A binder at this site had to handle a mostly helical surface where charged side chains sit among tyrosines and alanines. Burying a charge is costly unless it finds a partner, while the nonpolar stretches offer contact only to something that fits them. The target was a putative addiction module antidote protein from Parachlamydiaceae, and the binder was an antibody Fv. All structures and binding effects here were computed, and only experiments could confirm them.

Target: MRKLQSYKEQLVERLKDSEYASAYLKACLDESFETNDIGVFQLAIRNVVEAHGGMTEISSKIDVNRESFYKSLSEKGNAKFFTLANAIKACGLEMDFHPIGV

Starting Fv: VH: EVKLHQSGAELVNPGASVKISCKAPGYAFLTNEFEWVKQRPGHGLEWIGEINTKIDYINYNEKFKDKATFTADTSSNTAYMQLSSLTSDDSAVYYCAKDYFGYWGQGTTVTVSS VL: DIELTQSPSSMYASLGERVTITCKASQDIGKFLNWFQQKPGKSPKTLIYHADNLMDGVPSRFSGSGSGQDYSLIISSLEFEDMGIYYCLQGKSKPWTFGGGTKLELK

Folding the sequences together gives this model.
Amino acid sequence: MRKLQSYKEQLVERLKDSEYASAYLKACLDESFETNDIGVFQLAIRNVVEAHGGMTEISSKIDVNRESFYKSLSEKGNAKFFTLANAIKACGLEMDFHPIGV
Amino acid sequence: EVKLHQSGAELVNPGASVKISCKAPGYAFLTNEFEWVKQRPGHGLEWIGEINTKIDYINYNEKFKDKATFTADTSSNTAYMQLSSLTSDDSAVYYCAKDYFGYWGQGTTVTVSS
Amino acid sequence: DIELTQSPSSMYASLGERVTITCKASQDIGKFLNWFQQKPGKSPKTLIYHADNLMDGVPSRFSGSGSGQDYSLIISSLEFEDMGIYYCLQGKSKPWTFGGGTKLELK
Repeated sequence: MRKLQSYKEQLVERLKDSEYASAYLKACLDESFETNDIGVFQLAIRNVVEAHGGMTEISSKIDVNRESFYKSLSEKGNAKFFTLANAIKACGLEMDFHPIGV
Repeated sequence: EVKLHQSGAELVNPGASVKISCKAPGYAFLTNEFEWVKQRPGHGLEWIGEINTKIDYINYNEKFKDKATFTADTSSNTAYMQLSSLTSDDSAVYYCAKDYFGYWGQGTTVTVSS
Repeated sequence: DIELTQSPSSMYASLGERVTITCKASQDIGKFLNWFQQKPGKSPKTLIYHADNLMDGVPSRFSGSGSGQDYSLIISSLEFEDMGIYYCLQGKSKPWTFGGGTKLELK
């Protein structure tokens, strides 16, 4: 598989749009379930954090160590659920549940 | 060179519709957005809009929202653009692109007969 | 909408010459600017992304620079294969917009 150019800067800029960010997180969470790899969702949250204030600001808002927070949101990280949920909330987004089949 | 594959040229009557396809090859693209662009001699390049093939996200340039309709087939990684109520002003080459215009399709020429 | 003004609109240059093409944005676009080349009858090929990053496979004689509103594409030593039209594109604010193009012809 050929490796393509990164456009991380453009992705972070697009993620400043909250509707786009919400859809992006949903897609990455679905992919995490499909692949049994939470790292996809954790990295997606890190990208949204970067777009919505950055690691320093968001880690301060949720009262966690910045370096630990960054590492937990990596592909190989092991973030606790409350860490993920609090980061999402601090970025101005919320998690919601819908019945299957509707 | 990484290239998207677009459907072939179209010669159509005024008032008709046309549907253009754009298939991304099996590379590891960074995003799931397809961008659509119109190019006419003397009018330069215009962004028509974008569609994400994996999530419910479509964004039209306001100028084209009554002209273009985007759909996608996630399983084949193919995006479609339908142009409706065609006039001579719609005669152009239409391009798709991915990864924020890092990679382009070969173009689809649409000619609306006069 | 953000307007991009390219200069010059066309130019002639000799092989080996240093060529500079400029793109001025109507507002600060934060280096969210791409450069692409289009040869006659061909599709666009992106050369530079995010103002100054070279796409893989693009010759090192191409470079980009700029920030804020003012951006440049530089060809350090013109080759015959570099003839065509060059465009800038901004990705800061939707709708995405393009410069009017710079046609580069051999003298």

H: and L: mark heavy- and light-chain residues, numbered sequentially along each chain. Unprefixed residues belong to the target. The baseline was the best design so far, initially the starting Fv.

## Round 1

Replacing H:Tyr57 with Asp and L:Asp56 with Gln was predicted to be affinity-reducing. The CDR-H2 tyrosine had rested against Tyr20, while L:Asp56 had no lasting target contact. The variant could not be placed reliably, perhaps because a small carboxylate is a poor substitute for an aromatic face.

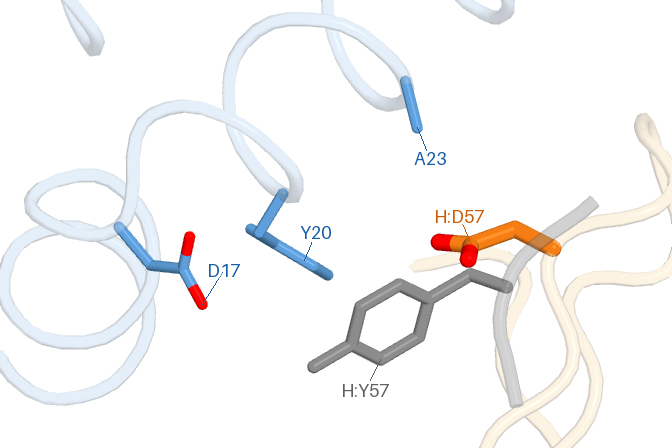
H:Tyr57 to Asp, with the old side chain gray, the new one orange, and target residues Asp17, Tyr20 and Ala23 blue. Throughout, dashed lines are the polar contacts of just the one model drawn; the description keeps to bonds found in a majority of the models.

## Round 2

Predicted affinity following H:Asp99 to Arg and H:Tyr100 to Gln turned out lower. In CDR-H3, the aspartate had grazed Tyr7 and the tyrosine had lain against Tyr7 and Gln10. No dependable pose emerged, though an added positive charge near Arg14 may have been unfavorable.

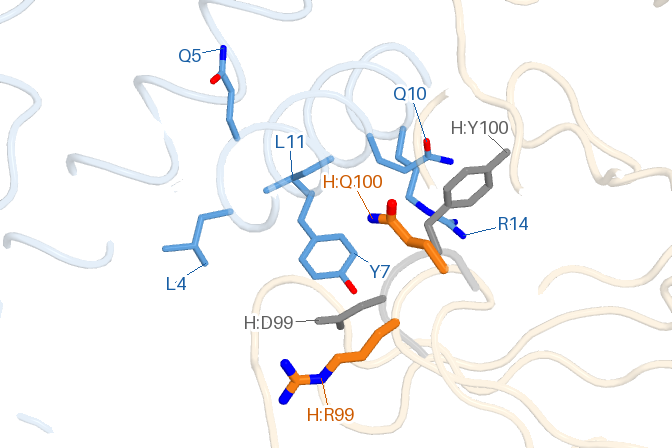
H:Asp99 to Arg and H:Tyr100 to Gln, shown with Tyr7, Gln10 and Arg14.

## Round 3

With H:Gly102 to Asp, L:Gly91 to Thr and L:Lys92 to His, modelled binding improved greatly. H:Asp102 gave a previously idle CDR-H3 position a salt bridge to Arg2. In CDR-L3, L:Thr91 turned a glancing contact with Gln10 into hydrogen bonds, including a backbone one, and L:His92 hydrogen-bonded to Glu13 in place of the lysine's salt bridge. The new polar pairings plausibly outweighed a lost bridge from H:Glu35 to Arg14. This variant became the baseline.

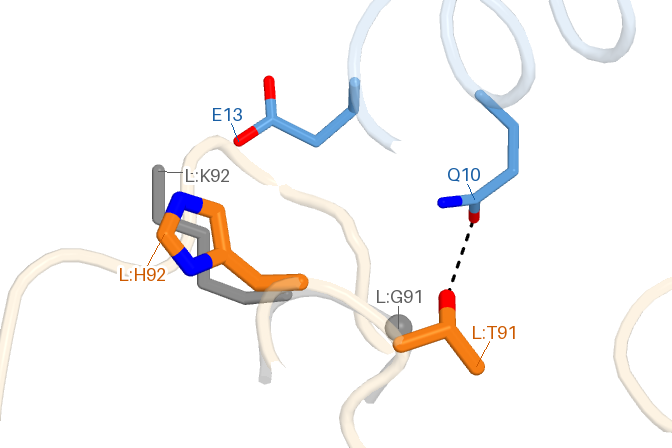
L:Gly91 to Thr and L:Lys92 to His, shown with Gln10 and Glu13.

## Round 4

The mutant carrying H:Asn32 to Pro and L:Thr91 to Gly was classed as affinity-reducing in the predictions. Neither residue at H:32 held onto the target. Glycine at L:91 gave up the hydrogen bonds to Gln10, and L:His50 lost Ser6. Those losses were a likely cause, although proline could also have strained CDR-H1.

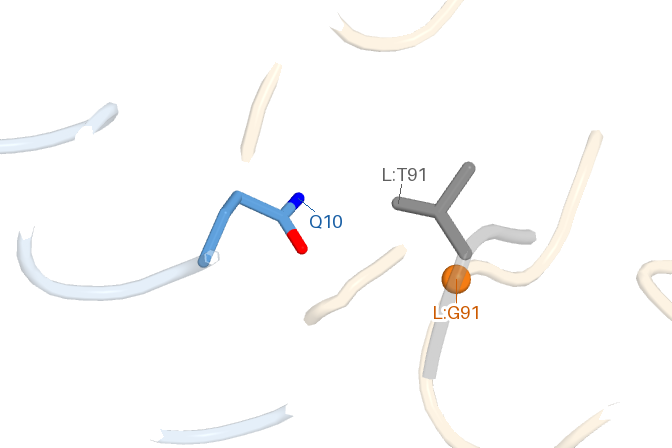
L:Thr91 to Gly, shown with Gln10.

## Round 5

After H:Lys54 to Arg and L:Met55 to Glu, computed affinity came out lower. Arginine kept the CDR-H2 salt bridge to Glu31, and the CDR-L2 glutamate reached Lys3, where methionine had made no stable contact. However, H:Thr31 slipped off Tyr7 and H:Tyr100 off Arg2, so the added charge pair may not have repaid the lost packing.

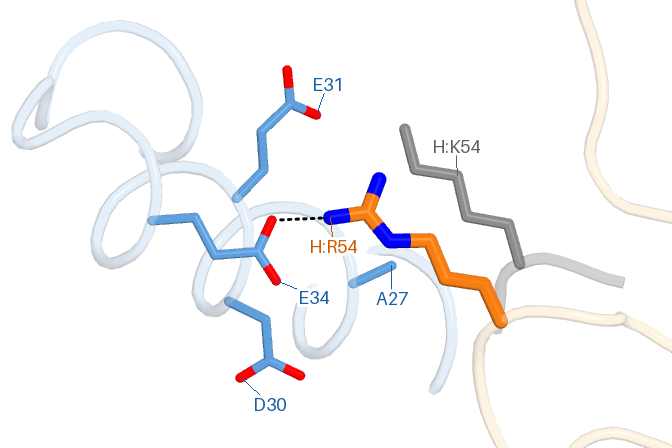
H:Lys54 to Arg, shown with Ala27, Asp30, Glu31 and Glu34.

## Round 6

With H:Leu30 to Val and L:Thr91 to Leu, predicted binding improved. The shorter CDR-H1 side chain kept Tyr7 but released Met1 and Arg2, and L:Leu91 retained only the backbone hydrogen bond to Gln10. Elsewhere, H:Glu35 regained Arg14 and H:Asp99 settled against Tyr7, while L:His50 lost Ser6 and Glu9. Any benefit may have come from this reseating, since the replaced residues themselves made less contact. Both replacements entered the baseline.

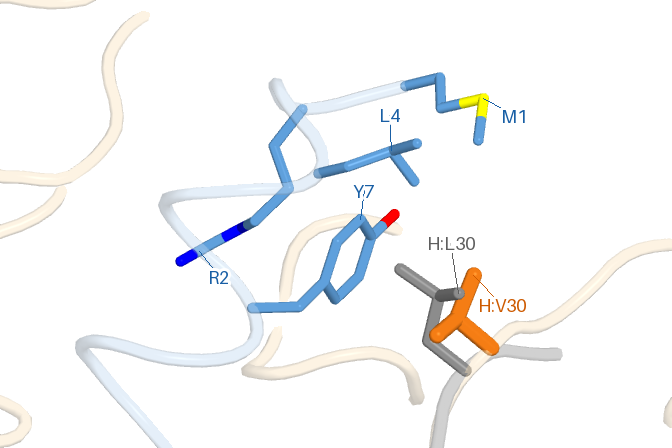
H:Leu30 to Val, shown with Met1, Arg2, Leu4 and Tyr7.

## Round 7

Together, H:Val30 to Leu, H:Glu50 to Asp and L:Met55 to Glu were predicted to be affinity-reducing. Leucine added contact with Leu4, and L:Glu55 traded Met1 for a salt bridge to Lys3. In CDR-H2, the shorter H:Asp50 no longer reached Arg14, and H:Glu35 lost its bridge too. Thinner charge pairing around that arginine may have outweighed the gains.

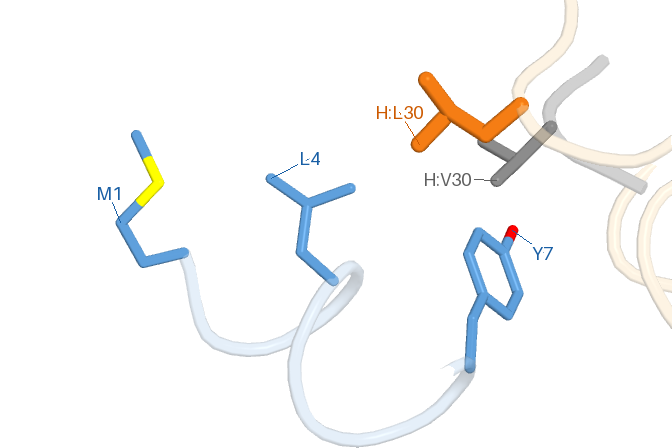
H:Val30 to Leu, shown with Met1, Leu4 and Tyr7.

## Round 8

Modelled affinity following H:Asp102 to Ile and L:Tyr49 to Gly turned out much lower. Isoleucine could not keep the salt bridge to Arg2 and only brushed Tyr7. The framework tyrosine had lain against Arg2 and Ser6 and hydrogen-bonded to the Lys3 backbone, and glycine did none of this. Together they probably loosened the hold on the target's basic N-terminus.

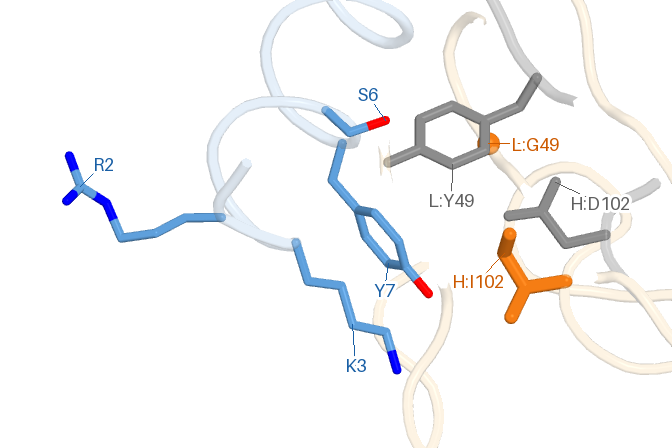
L:Tyr49 to Gly and H:Asp102 to Ile, shown with Arg2, Lys3, Ser6 and Tyr7.

## Round 9

With L:Leu91 to Gly and L:His92 to Lys, computed binding weakened sharply. The backbone hydrogen bond to Gln10 survived, and lysine replaced histidine's hydrogen bond to Glu13 with a salt bridge. These contacts did not explain the drop. Glycine may have left CDR-L3 too flexible or poorly filled.

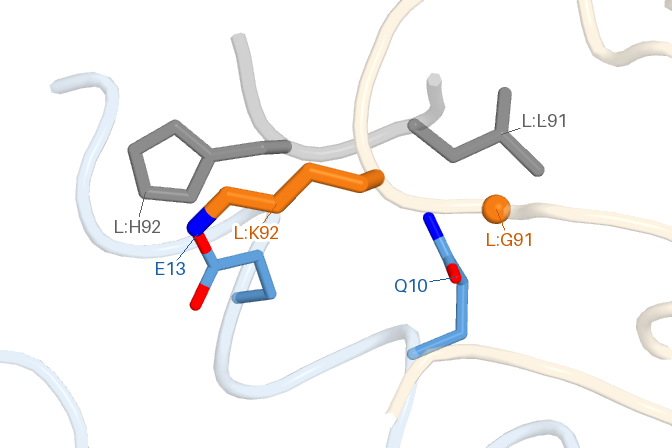
L:Leu91 to Gly and L:His92 to Lys, shown with Gln10 and Glu13.

## Round 10

The combination of H:Tyr57 to Gly, H:Tyr100 to Lys, H:Asp102 to Tyr and L:Phe32 to Leu was predicted to be strongly affinity-reducing. It removed the acid paired with Arg2, along with rings that had covered Tyr20 (H:57), Tyr7 and Gln10 (H:100), and Glu9, Gln10 and Glu13 (L:32). The variant had no trustworthy pose, so blame could not be assigned.

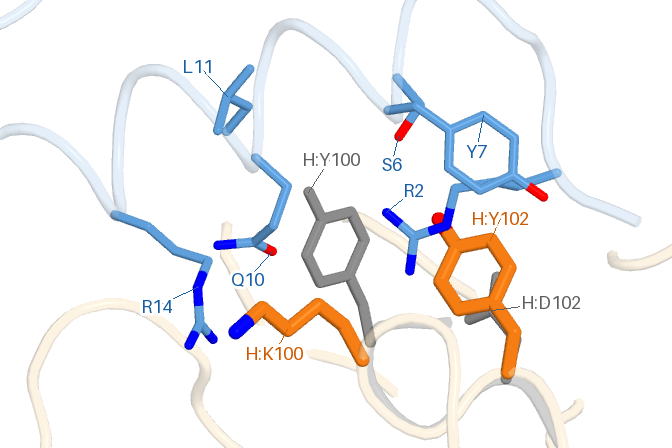
H:Tyr100 to Lys and H:Asp102 to Tyr, overlaid on the baseline pose with Arg2, Tyr7, Gln10 and Arg14.

## Round 11

Following H:Ile55 to Met, L:Tyr49 to Trp, L:Asp56 to Ile and L:His92 to Arg, expected affinity was much lower. Methionine kept Tyr20, Ala23 and Tyr24 but lost Ala27, and neighboring H:Lys54 lost Glu31. Tryptophan stayed against Arg2 and Ser6 without the hydrogen bond to the Lys3 backbone. L:Ile56 made firmer contact with Met1. L:Arg92 bridged to Glu13 but came close to Lys16, where repulsion may have added to the cost.

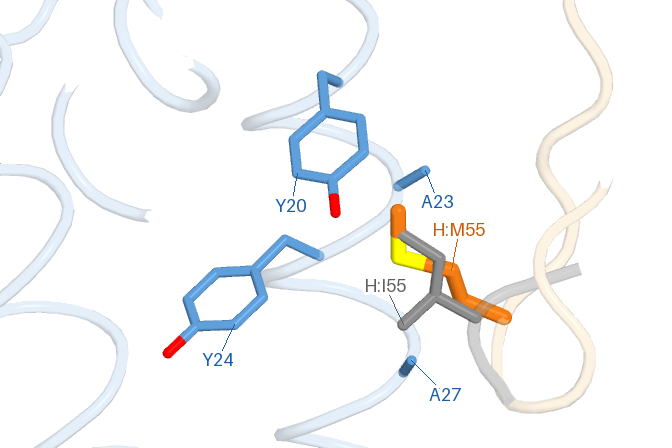
H:Ile55 to Met, shown with Tyr20, Ala23, Tyr24 and Ala27.

## Round 12

With H:Lys54 to Phe, L:Phe32 to Pro and L:Asn53 to Gly, predicted binding weakened greatly. H:Phe54 touched Ala27 but forfeited the salt bridge to Glu31. In CDR-L1, proline hardly reached the surface from Glu9 to Glu13 that the ring had covered, and L:Gly53 dropped a faint contact with Lys3. New light-chain contacts with Met1 and Arg2 apparently could not compensate.

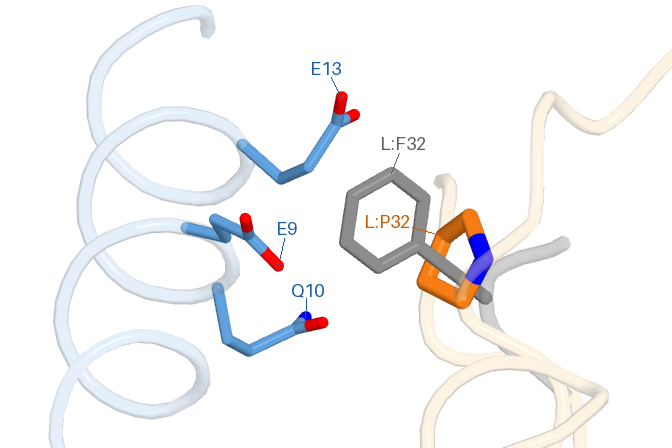
L:Phe32 to Pro, shown with Glu9, Gln10 and Glu13.

## Round 13

The mutant with H:Ile55 to Gln, L:Asn34 to Gly, L:Tyr49 to Val and L:Asn53 to Ser was computed to be strongly affinity-reducing. Its placement was uncertain. The asparagines had only skimmed Arg2 and Lys3, so likelier causes were a polar amide on the nonpolar patch from Tyr20 to Ala27 and the missing ring beside Arg2 and Ser6.

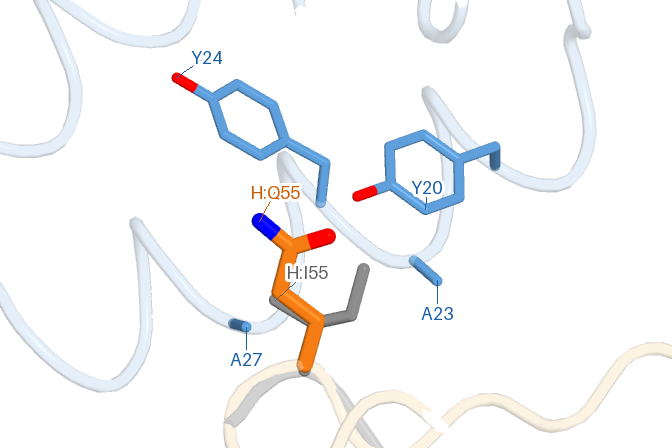
H:Ile55 to Gln, overlaid on the baseline pose with Tyr20, Ala23, Tyr24 and Ala27.

## Round 14

Predicted affinity following H:Tyr57 to Trp, H:Tyr100 to Trp and L:Phe32 to Leu turned out far lower. The larger rings reached less of the target: H:Trp57 lost Ala23, and H:Trp100 lost Arg2 and Tyr7. L:Leu32 kept only Glu13, and the bridge from H:Glu35 to Arg14 broke. Shape seemed to matter more than hydrophobic bulk.

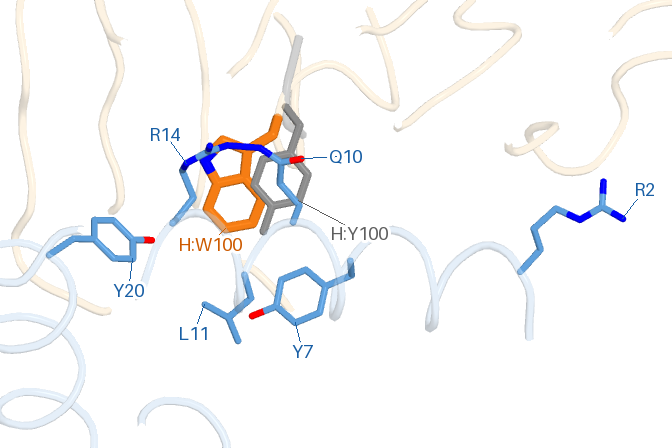
H:Tyr100 to Trp, shown with Arg2, Tyr7, Gln10 and Arg14.

## Round 15

With H:Glu50 to Asp, L:Met55 to Glu, L:Leu91 to Thr and L:Pro95 to Thr, modelled binding improved. L:Glu55 left Met1 to pair with Lys3, and H:Asp102 gained a salt bridge to Lys3 and a hydrogen bond to Tyr7. L:Thr91 restored the additional hydrogen bond to Gln10, while L:95 stayed out of contact. H:Glu35 lost Arg14, but H:Asp50 kept its bridge, unlike in round 7. The same acidic replacements had been in that weaker variant, so their value seemed to depend on their surroundings. All four entered the baseline.

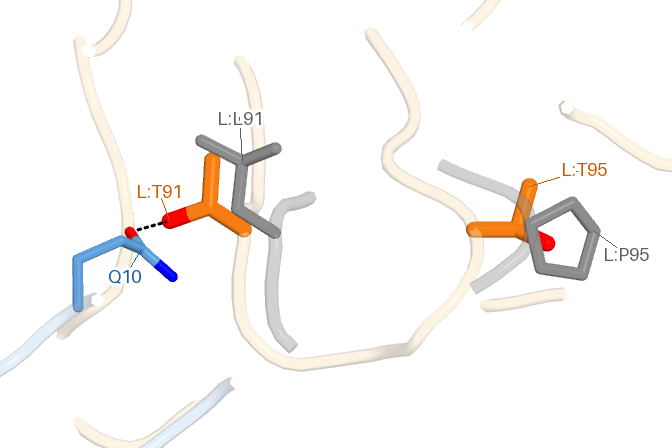
L:Leu91 to Thr and L:Pro95 to Thr, shown with Gln10.

## Round 16

Replacing H:Glu33 with Ser and H:Tyr100 with Val was predicted to be roughly affinity-neutral. Serine gave up a salt bridge to Arg14 and a hydrogen bond to Tyr20. Valine left Tyr7 and only grazed Gln10, while H:Asp99 moved against Tyr7. The contacts did not explain why so much loss was tolerated. The baseline was kept.

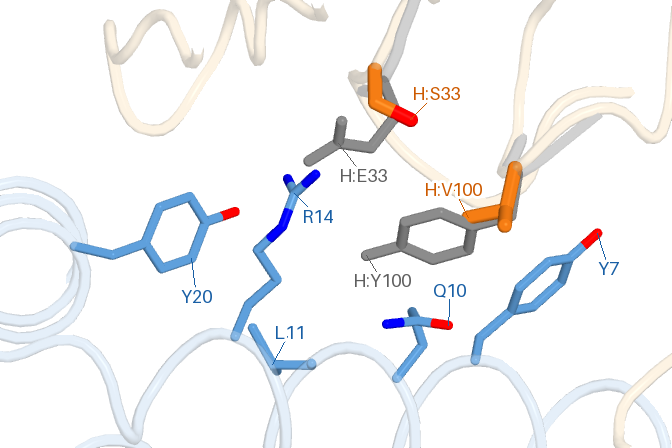
H:Glu33 to Ser and H:Tyr100 to Val, shown with Tyr7, Gln10, Arg14 and Tyr20.

## The final design and what the target wanted

The round 15 design was best overall, with a confidently modelled interface and far better predicted binding than the start.

Final Fv: VH: EVKLHQSGAELVNPGASVKISCKAPGYAFVTNEFEWVKQRPGHGLEWIGDINTKIDYINYNEKFKDKATFTADTSSNTAYMQLSSLTSDDSAVYYCAKDYFDYWGQGTTVTVSS VL: DIELTQSPSSMYASLGERVTITCKASQDIGKFLNWFQQKPGKSPKTLIYHADNLEDGVPSRFSGSGSGQDYSLIISSLEFEDMGIYYCLQTHSKTWTFGGGTKLELK

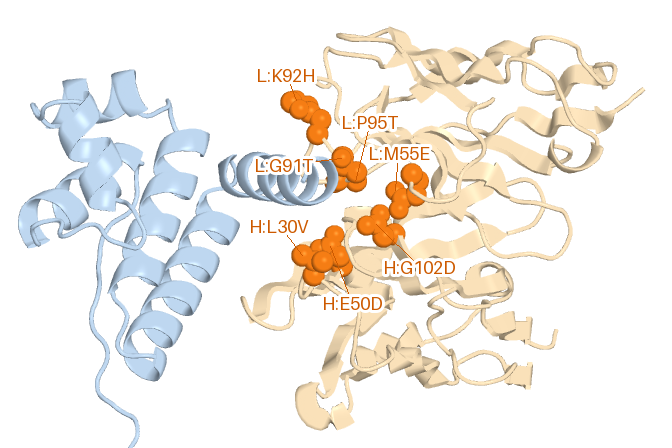
The final complex, with the target pale blue, the binder pale orange, and side chains differing from the start as orange spheres.

No replacement was tested alone, so these preferences are inferences. The predictions favored acids at H:102 and L:55 facing the basic N-terminus, with L:Tyr49 alongside, and an acid at H:50 that actually reached Arg14. Along the first helix, they favored H:Val30 against Tyr7, L:Phe32 over Glu9 to Glu13, Thr or Leu at L:91 beside Gln10, and His at L:92 for Glu13. The second helix suited nonpolar H:Ile55 and aromatic H:Tyr57 around Tyr20 and Ala23, with H:Lys54 pairing with Glu31.

The predictions disfavored variants with glycine at L:91, long cationic side chains at L:92, or tryptophan or much smaller residues in place of L:Tyr49 and H:Tyr57. H:Glu33 and H:Tyr100 contacted the target but could give way together to Ser and Val with little predicted change. An added salt bridge was no guarantee of better predicted binding when neighboring contacts were lost.